Mutating a nanobody against a YbaB/EbfC family protein

The target is the YbaB/EbfC family nucleoid-associated protein from Aestuariivivens sediminis.

Target sequence: MFGDMMSMMGKLKETQKKVEETKRCLDTISINALSDDGNIKITITANRIIKDIDINDSLLQDKVQLEKDLIFTLNKAIEQATKVNETELAAVAKEGLPNIPGLDMFK

Starting nanobody, numbered sequentially like the target: DVQLQASGGGSVQAGGSLRLSCVASQNISNLSLTGWYRQVPGSQRERVALIMTAPKRQAGSVEGRFTISRDNAKNSIYLQMNNLKPEDSAVYYCRAYFNDYYWGQGTQVTVSS

Modelled complex:
């Protein structure tokens, strides 16, 4: 009993380290989001840190359209980054779980 | 858009080795989250190995028997599988990320007792 708890705590601690390491590595994963016409490109990390915004000069003459397309593209970037972030963190957390019969059947 | 072509599967006896290859249609230095997954019928795909920028990762279920690597000159991602067990029989898929997740076509690995 006590030895099993110490072994489980050791596995949980190792998993926590892998999760933290994965979070750091996600800063190196770049995601590009484009507006529908390609005139806005946003580069964001998988931790949702914006690295770059590239706006085609043609949009600078139409403030309303620029703001509308920027909001859309920013939200698209955040959604894509969130998908990657959650996918990779869930995967590493799952790999650290103890073998429990039937666990994979639920997911 | 990225196309991935997985190959190198086949039949081997338990304890044998295989090397899977995945050739990318784009420079693999632009790809991230490159990895290998496997699937038996009726189950979800299971991650077997992953390269983030660093470190390399393996799933615990393969217990250090598999090694993932990249060769930028050949635009390829490899999975070296040693000491194969019948439980390793599955369709193996490579995966990469470039603005979305892309999957290769599967390659069958069959391990006989």
């Amino acid at each position: 009993m006590f030895g099993d708890m110490m072994s489980m705590m050791g596995k949980l601690k190792e998993t926590q380290k892998k999760v933290e390491e994965t979070k750091r590595c996600l800063d190196t994963i770049s995601i590009n989001a484009l507006s529908d016409d390609g005139n806005i490109k946003i580069t964001i990390t998988a931790n949702r840190i914006i690295k770059d915004i590239d706006i085609n000069d043609s949009l600078l003459q139409d403030k309303v359209q620029l703001e509308k397309d920027l909001i859309f593209t920013l939200n698209k970037a955040i959604e894509q980054a969130t998908k990657v972030n959650e996918t990779e963190l869930a995967a590493v957390a799952k790999e650290g779980l103890p073998n429990i019969p039937g666990l994979d059947m639920f997911k | 858009d990225v196309q991935l072509q997985a190959s190198g599967g086949g039949s081997v006896q338990a304890g044998g080795s295989l090397r899977l290859s995945c050739v990318a249609s784009q420079n693999i230095s632009n790809l991230s989250l490159t990895g290998w997954y496997r699937q038996v019928p009726g189950s979800q795909r299971e991650r077997v190995a992953l390269i983030m920028t660093a470190p390399k990762r393996q799933a615990g279920s393969v217990e250090g028997r598999f090694t993932i690597s990249r060769d930028n000159a050949k635009n390829s991602i490899y999975l070296q599988m040693n000491n194969l067990k019948p439980e390793d029989s599955a369709v193996y898929y490579c995966r990469a990320y470039f603005n979305d997740y892309y999957w290769g076509q599967g390659t069958q690995v069959t391990v006989s007792s």

All structures and binding effects here are computed predictions, not measurements.

The first mutant, T53->Y/R57->N/Y101->S, scores far below the starting nanobody, which remains the parent. In the parent's CDR2, T53 hydrogen-bonds to target T28, while R57 forms a salt bridge with target E21 and a hydrogen bond with T22. In CDR3, Y101 lies against target V84 and T87 and hydrogen-bonds to E88. The mutant cannot be placed reliably on the target, and with all these side chains replaced together, none can be singled out.

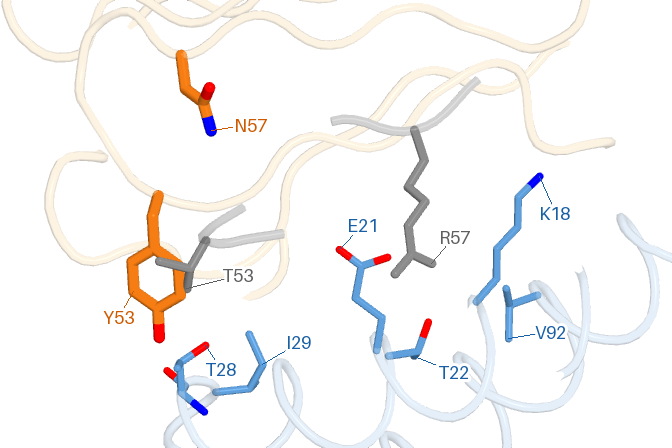
R57->N and T53->Y overlaid on the parent's pose near target E21, T22 and T28, with old side chains gray, new ones orange and target residues blue. In every panel, a dashed line is a polar contact in that particular model; only those that persist from model to model count as bonds in the text.

For R95->H/Y101->N, the predicted effect is strongly negative. Both CDR3 residues normally engage E88 on a target helix, R95 through a salt bridge and Y101 through a hydrogen bond. Histidine is shorter than arginine and mostly uncharged, and asparagine lacks tyrosine's reach. No dependable binding mode emerges, plausibly because the hold on E88 is weakened.

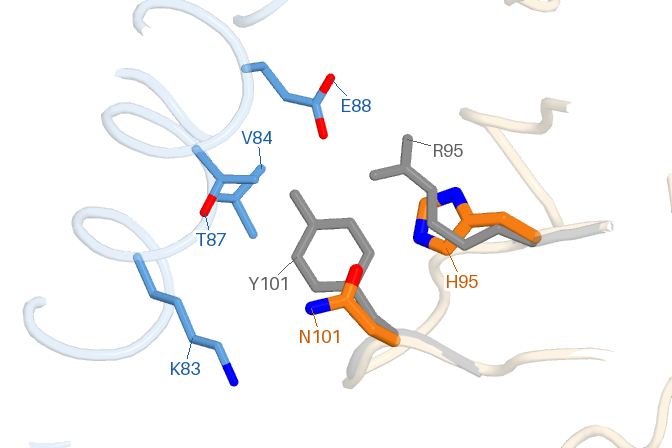
Y101->N and R95->H overlaid on the parent's pose near target V84, T87 and E88.

Y101->F alone gives a large predicted loss, with no trustworthy model of the complex. Phenylalanine keeps the ring that covers target V84 and T87 but lacks the hydroxyl that bonds to E88. Because nothing else changes, this suggests that the hydroxyl matters and that aromatic packing alone is insufficient.

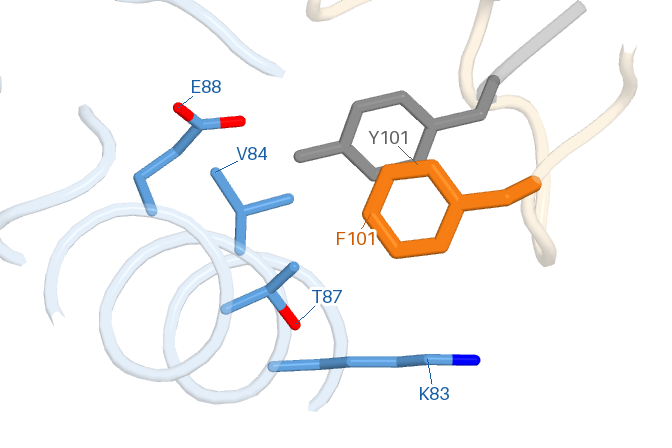
Y101->F beside target K83, V84, T87 and E88.

L33->I/Y97->D/Y101->A is predicted to impair binding severely. In the parent, L33 of CDR1 rests against target I29 and E88, and Y97 of CDR3 covers target I31 and V84. The mutant's placement is uncertain. Aspartate would bring charge to a hydrophobic patch, but the removal of Y101 could be explanation enough.

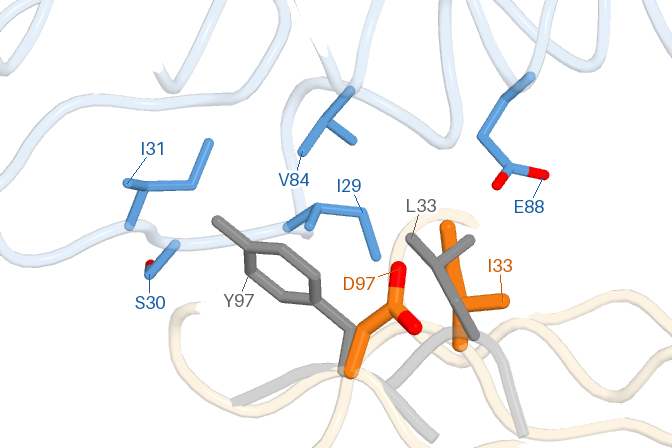
L33->I and Y97->D overlaid on the parent's pose near target I29, I31, V84 and E88.

L33->V/N99->G scores below the parent. The shorter V33 only grazes target I29, V84 and E88. In CDR3, G99 gives up asparagine's packing and backbone hydrogen bond with target strand residue N32, and merely brushes Q80. Binder Q44 gains a hydrogen bond to target K94 and binder M52 reaches I29, but the T53 and R57 hydrogen bonds and the R95 salt bridge disappear. Trimming these side chains seems to loosen the wider interface.

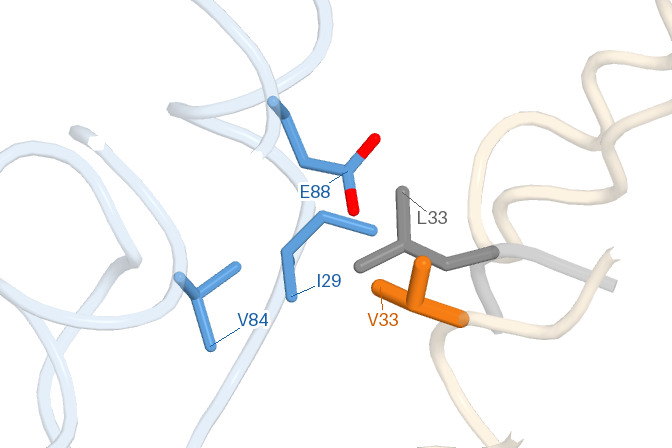
L33->V beside target I29, V84 and E88.

With Y97->I/N99->S comes a large predicted loss, and the model settles on no clear arrangement. Isoleucine is hydrophobic but may fit target I31 and V84 poorly, while serine may be too short to reproduce asparagine's bond to the target N32 backbone. Either mutation could be responsible.

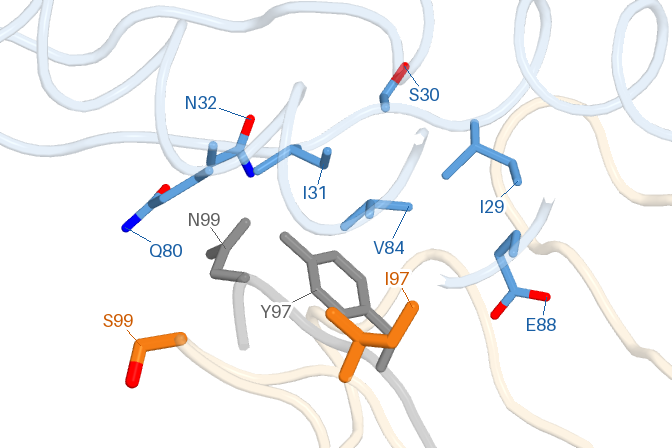
Y97->I and N99->S near target I31, N32 and V84.

S32->Q is predicted to improve binding. In CDR1, serine makes only glancing contact with target I29, whereas the longer glutamine hydrogen-bonds to the backbone of target S30. A strand's backbone offers fixed polar partners, and reaching one probably explains the gain. It comes even though binder M52 loses its packing on target T22 and the T53 and R57 hydrogen bonds vanish. This mutant becomes the parent.

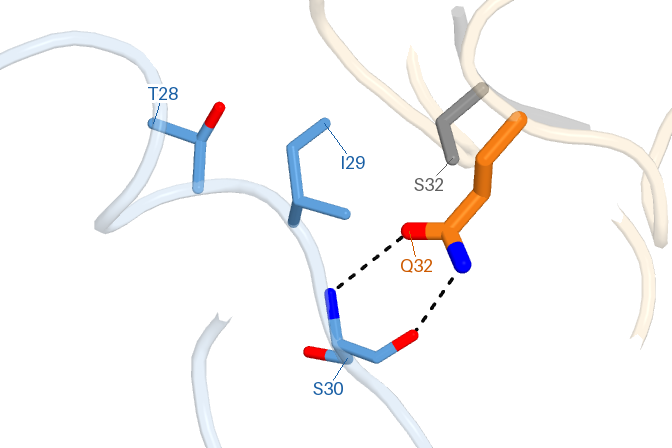
S32->Q beside target T28, I29 and S30.

L33->V/D100->E scores far below the new parent and has no well-defined position on the target. Valine shortens the side chain lying against target I29 and E88. In CDR3, D100 forms a salt bridge with target K83, and glutamate keeps the charge but extends it farther. That geometry may matter, although V33 has already appeared in another unfavorable mutant.

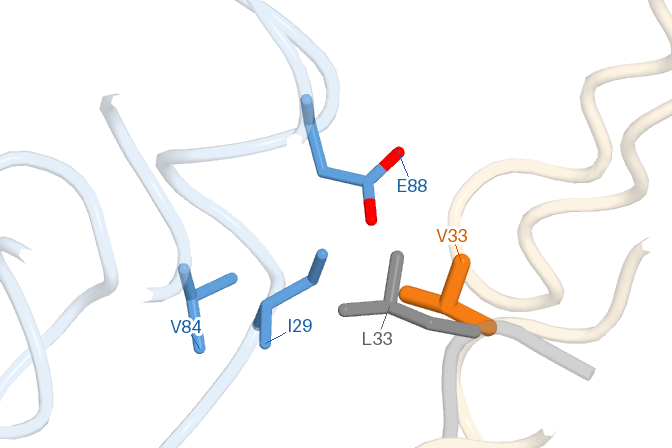
L33->V near target I29, V84 and E88.

The predicted effect of M52->L/T53->S/Y97->H is sharply negative. In the parent, M52 of CDR2 leans on target C25, T53 skims target T28 and I29, and Y97 covers target I31 and V84. Leucine is less flexible than methionine, and histidine is more polar than tyrosine. Either might fit poorly, but no reliable complex is available to tell.

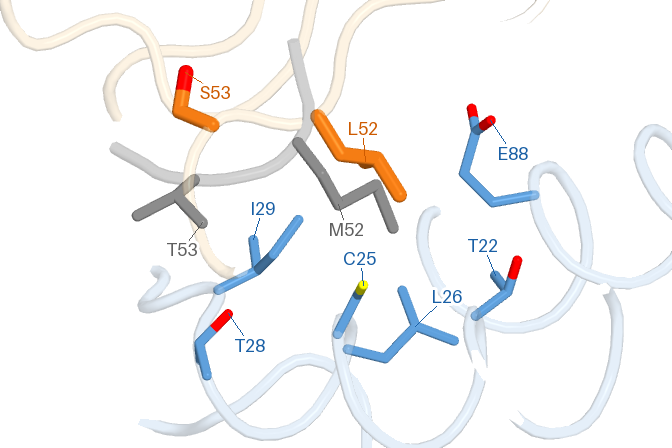
M52->L and T53->S near target C25, T28 and I29.

On its own, D100->W produces a large predicted loss and leaves the binding mode unresolved. Tryptophan removes the charge that pairs with target K83 and adds a bulky ring. The lost salt bridge is a likely cause, though crowding may contribute.

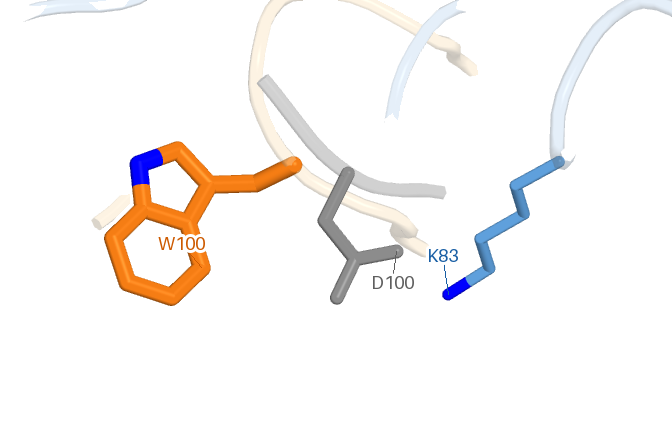
D100->W overlaid on the parent's pose beside target K83.

P55->L/R57->L scores above the parent. Since S32->Q, neither of these CDR2 positions has held a consistent contact. Now L55 lies against E21 and C25 on a target helix, and L57 lightly touches T22. Binder R47 also gains packing on target A91, M52 regains T22, and T53 recovers its hydrogen bond to T28. Nonpolar side chains seem to suit this helix face, since even glutamate offers a hydrocarbon stem to lean on. Both leucines are carried forward.

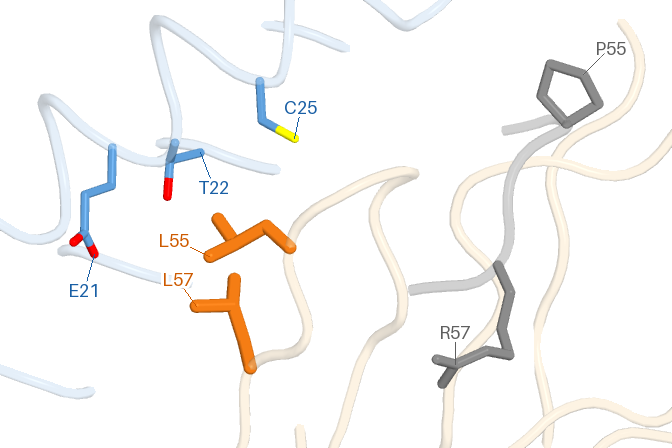
P55->L and R57->L near target E21, T22 and C25, with the earlier binder overlaid on the mutant's pose.

L50->I/Y97->I is predicted to impair binding greatly, and no credible arrangement is found. L50 in CDR2 has only marginal contact with target E88, while Y97 still covers target I31 and V84. Isoleucine at 97 has now appeared in two unfavorable mutants. Its branch close to the backbone may be awkward here, though it is never tested alone.

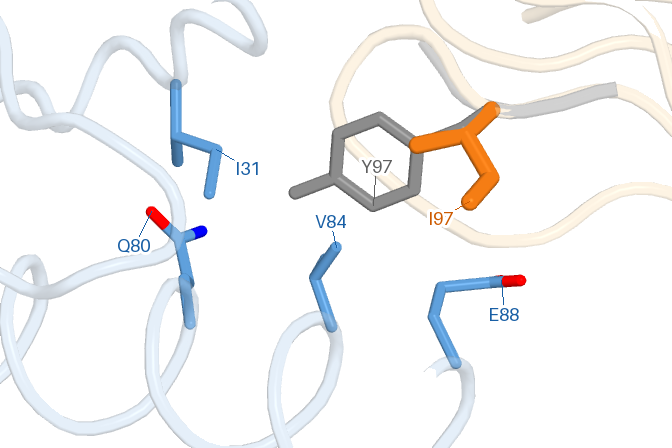
Y97->I overlaid on the parent's pose near target I31, Q80 and V84.

R95->F/Y101->H scores far below the parent, and the nanobody sits differently on the target. Binder F95 has no lasting contact in place of the salt bridge to target E88. Binder H101 just brushes target T28, having lost tyrosine's packing on K83, V84 and T87 and its bond to E88. The original residues probably help set the nanobody's orientation.

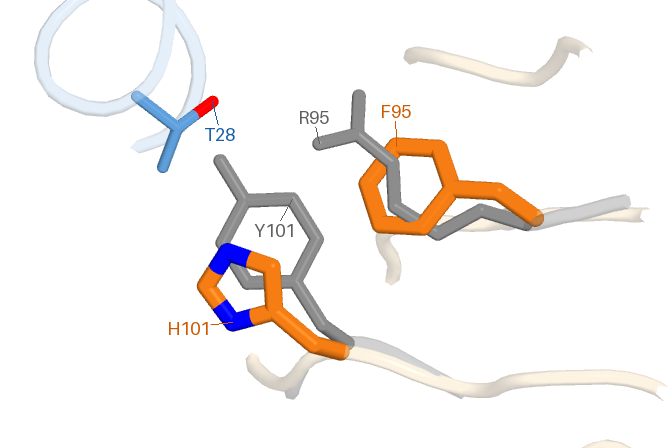
Y101->H and R95->F with target T28, the earlier binder overlaid on the mutant's pose.

For L57->M/Y97->R/D100->L, the predicted loss is large and the binding mode again shifts. Binder M57 moves from target T22 to I29, R97 leaves the I31 and V84 patch to graze E21, and L100 finds no stable partner to replace K83. Putting charge at a hydrophobic site while removing it from a salt bridge plausibly dislodges CDR3.

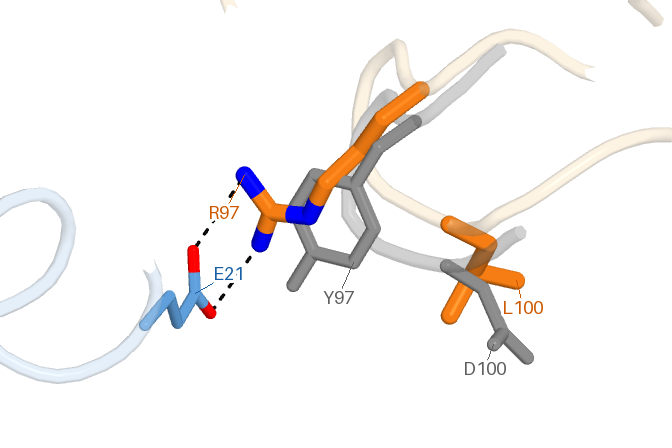
Y97->R and D100->L with target E21, the earlier binder overlaid on the mutant's pose.

L33->S/T53->G/Y97->L gives a predicted gain. Binder S33 lets go of target I29 and only skims E88, G53 loses the hydrogen bond and packing with T28, and L97 keeps V84 but not I31. Elsewhere, binder N99 regains its packing and backbone hydrogen bond with target N32, M52 leaves E88, and framework E63 comes near the like-charged target E14. The mutated residues' own contacts do not explain the gain, though smaller side chains may let neighboring residues settle better. All three mutations pass into the parent.

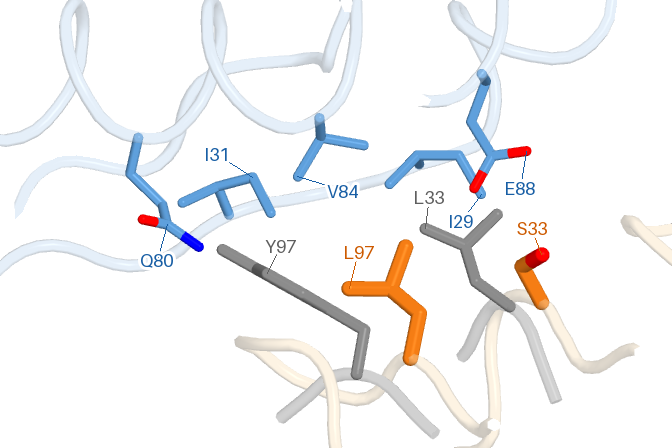
Y97->L and L33->S near target I29, I31, V84 and E88.

The predicted effect of Q32->N/L57->N/N99->L is heavily negative, with no convincing placement. In the parent, Q32 lies on target I29 and bonds to the S30 backbone, L57 rests on target K18, and N99 packs against target I31 and N32 while bonding to N32 and Q80. Asparagine at 32 may fall short, asparagine at 57 reduces nonpolar surface, and leucine's side chain at 99 cannot hydrogen-bond.

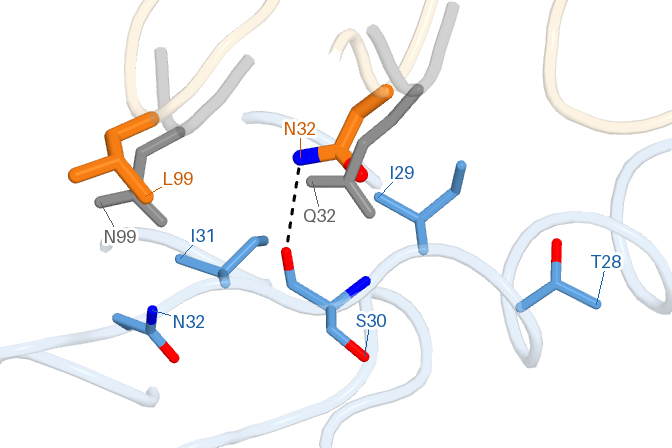
N99->L and Q32->N near target I29, S30, I31 and N32.

M52->L/L57->I/L97->V scores far below the parent, and its position on the target is indeterminate. The parent's M52 spans target T22, C25, L26 and I29, with L57 on K18 and L97 on V84. All the replacements remain hydrophobic, so side-chain length and branching probably matter, although their separate effects are unknown.

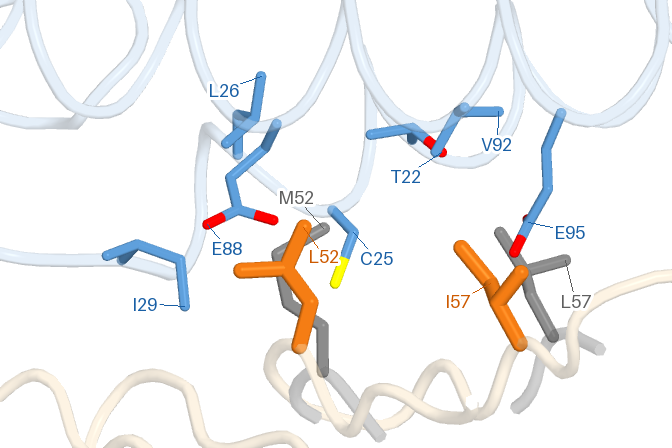
M52->L and L57->I near target T22, C25, L26 and I29.

The best design overall carries S32->Q/L33->S/T53->G/P55->L/R57->L/Y97->L. It scores far above the starting nanobody, and its interface is modelled with confidence.

Final sequence: DVQLQASGGGSVQAGGSLRLSCVASQNISNLQSTGWYRQVPGSQRERVALIMGALKLQAGSVEGRFTISRDNAKNSIYLQMNNLKPEDSAVYYCRALFNDYYWGQGTQVTVSS

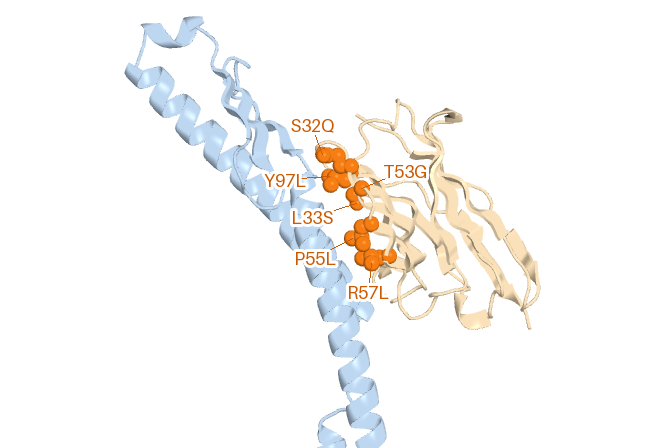
The final complex, with the target pale blue, the nanobody pale orange and side chains that differ from the start as orange spheres.

The predictions favor a binder that meets the target helix around E88 with well-placed polar groups. Binder R95 and framework R47 form salt bridges with E88, and R47 also with E95. Binder D100 pairs with K83, while Y101 supplies both a ring for V84 and T87 and a hydroxyl for E88. Along the target's strand, glutamine at binder position 32 and asparagine at 99 reach the backbone of S30 and N32.

Elsewhere the models prefer nonpolar side chains of particular shapes: methionine at binder 52 and leucines at 55 and 57 along the target helix from K18 to L26, and leucine at 97 against V84. Small residues are accommodated at binder 33 and 53, at least together with L97. The clearest things to avoid are removing the Y101 hydroxyl and replacing D100 with a bulky neutral residue. Replacing R95, N99 or M52, or putting a charged or beta-branched residue at 97, also looks unfavorable, though that evidence comes only from combined mutations.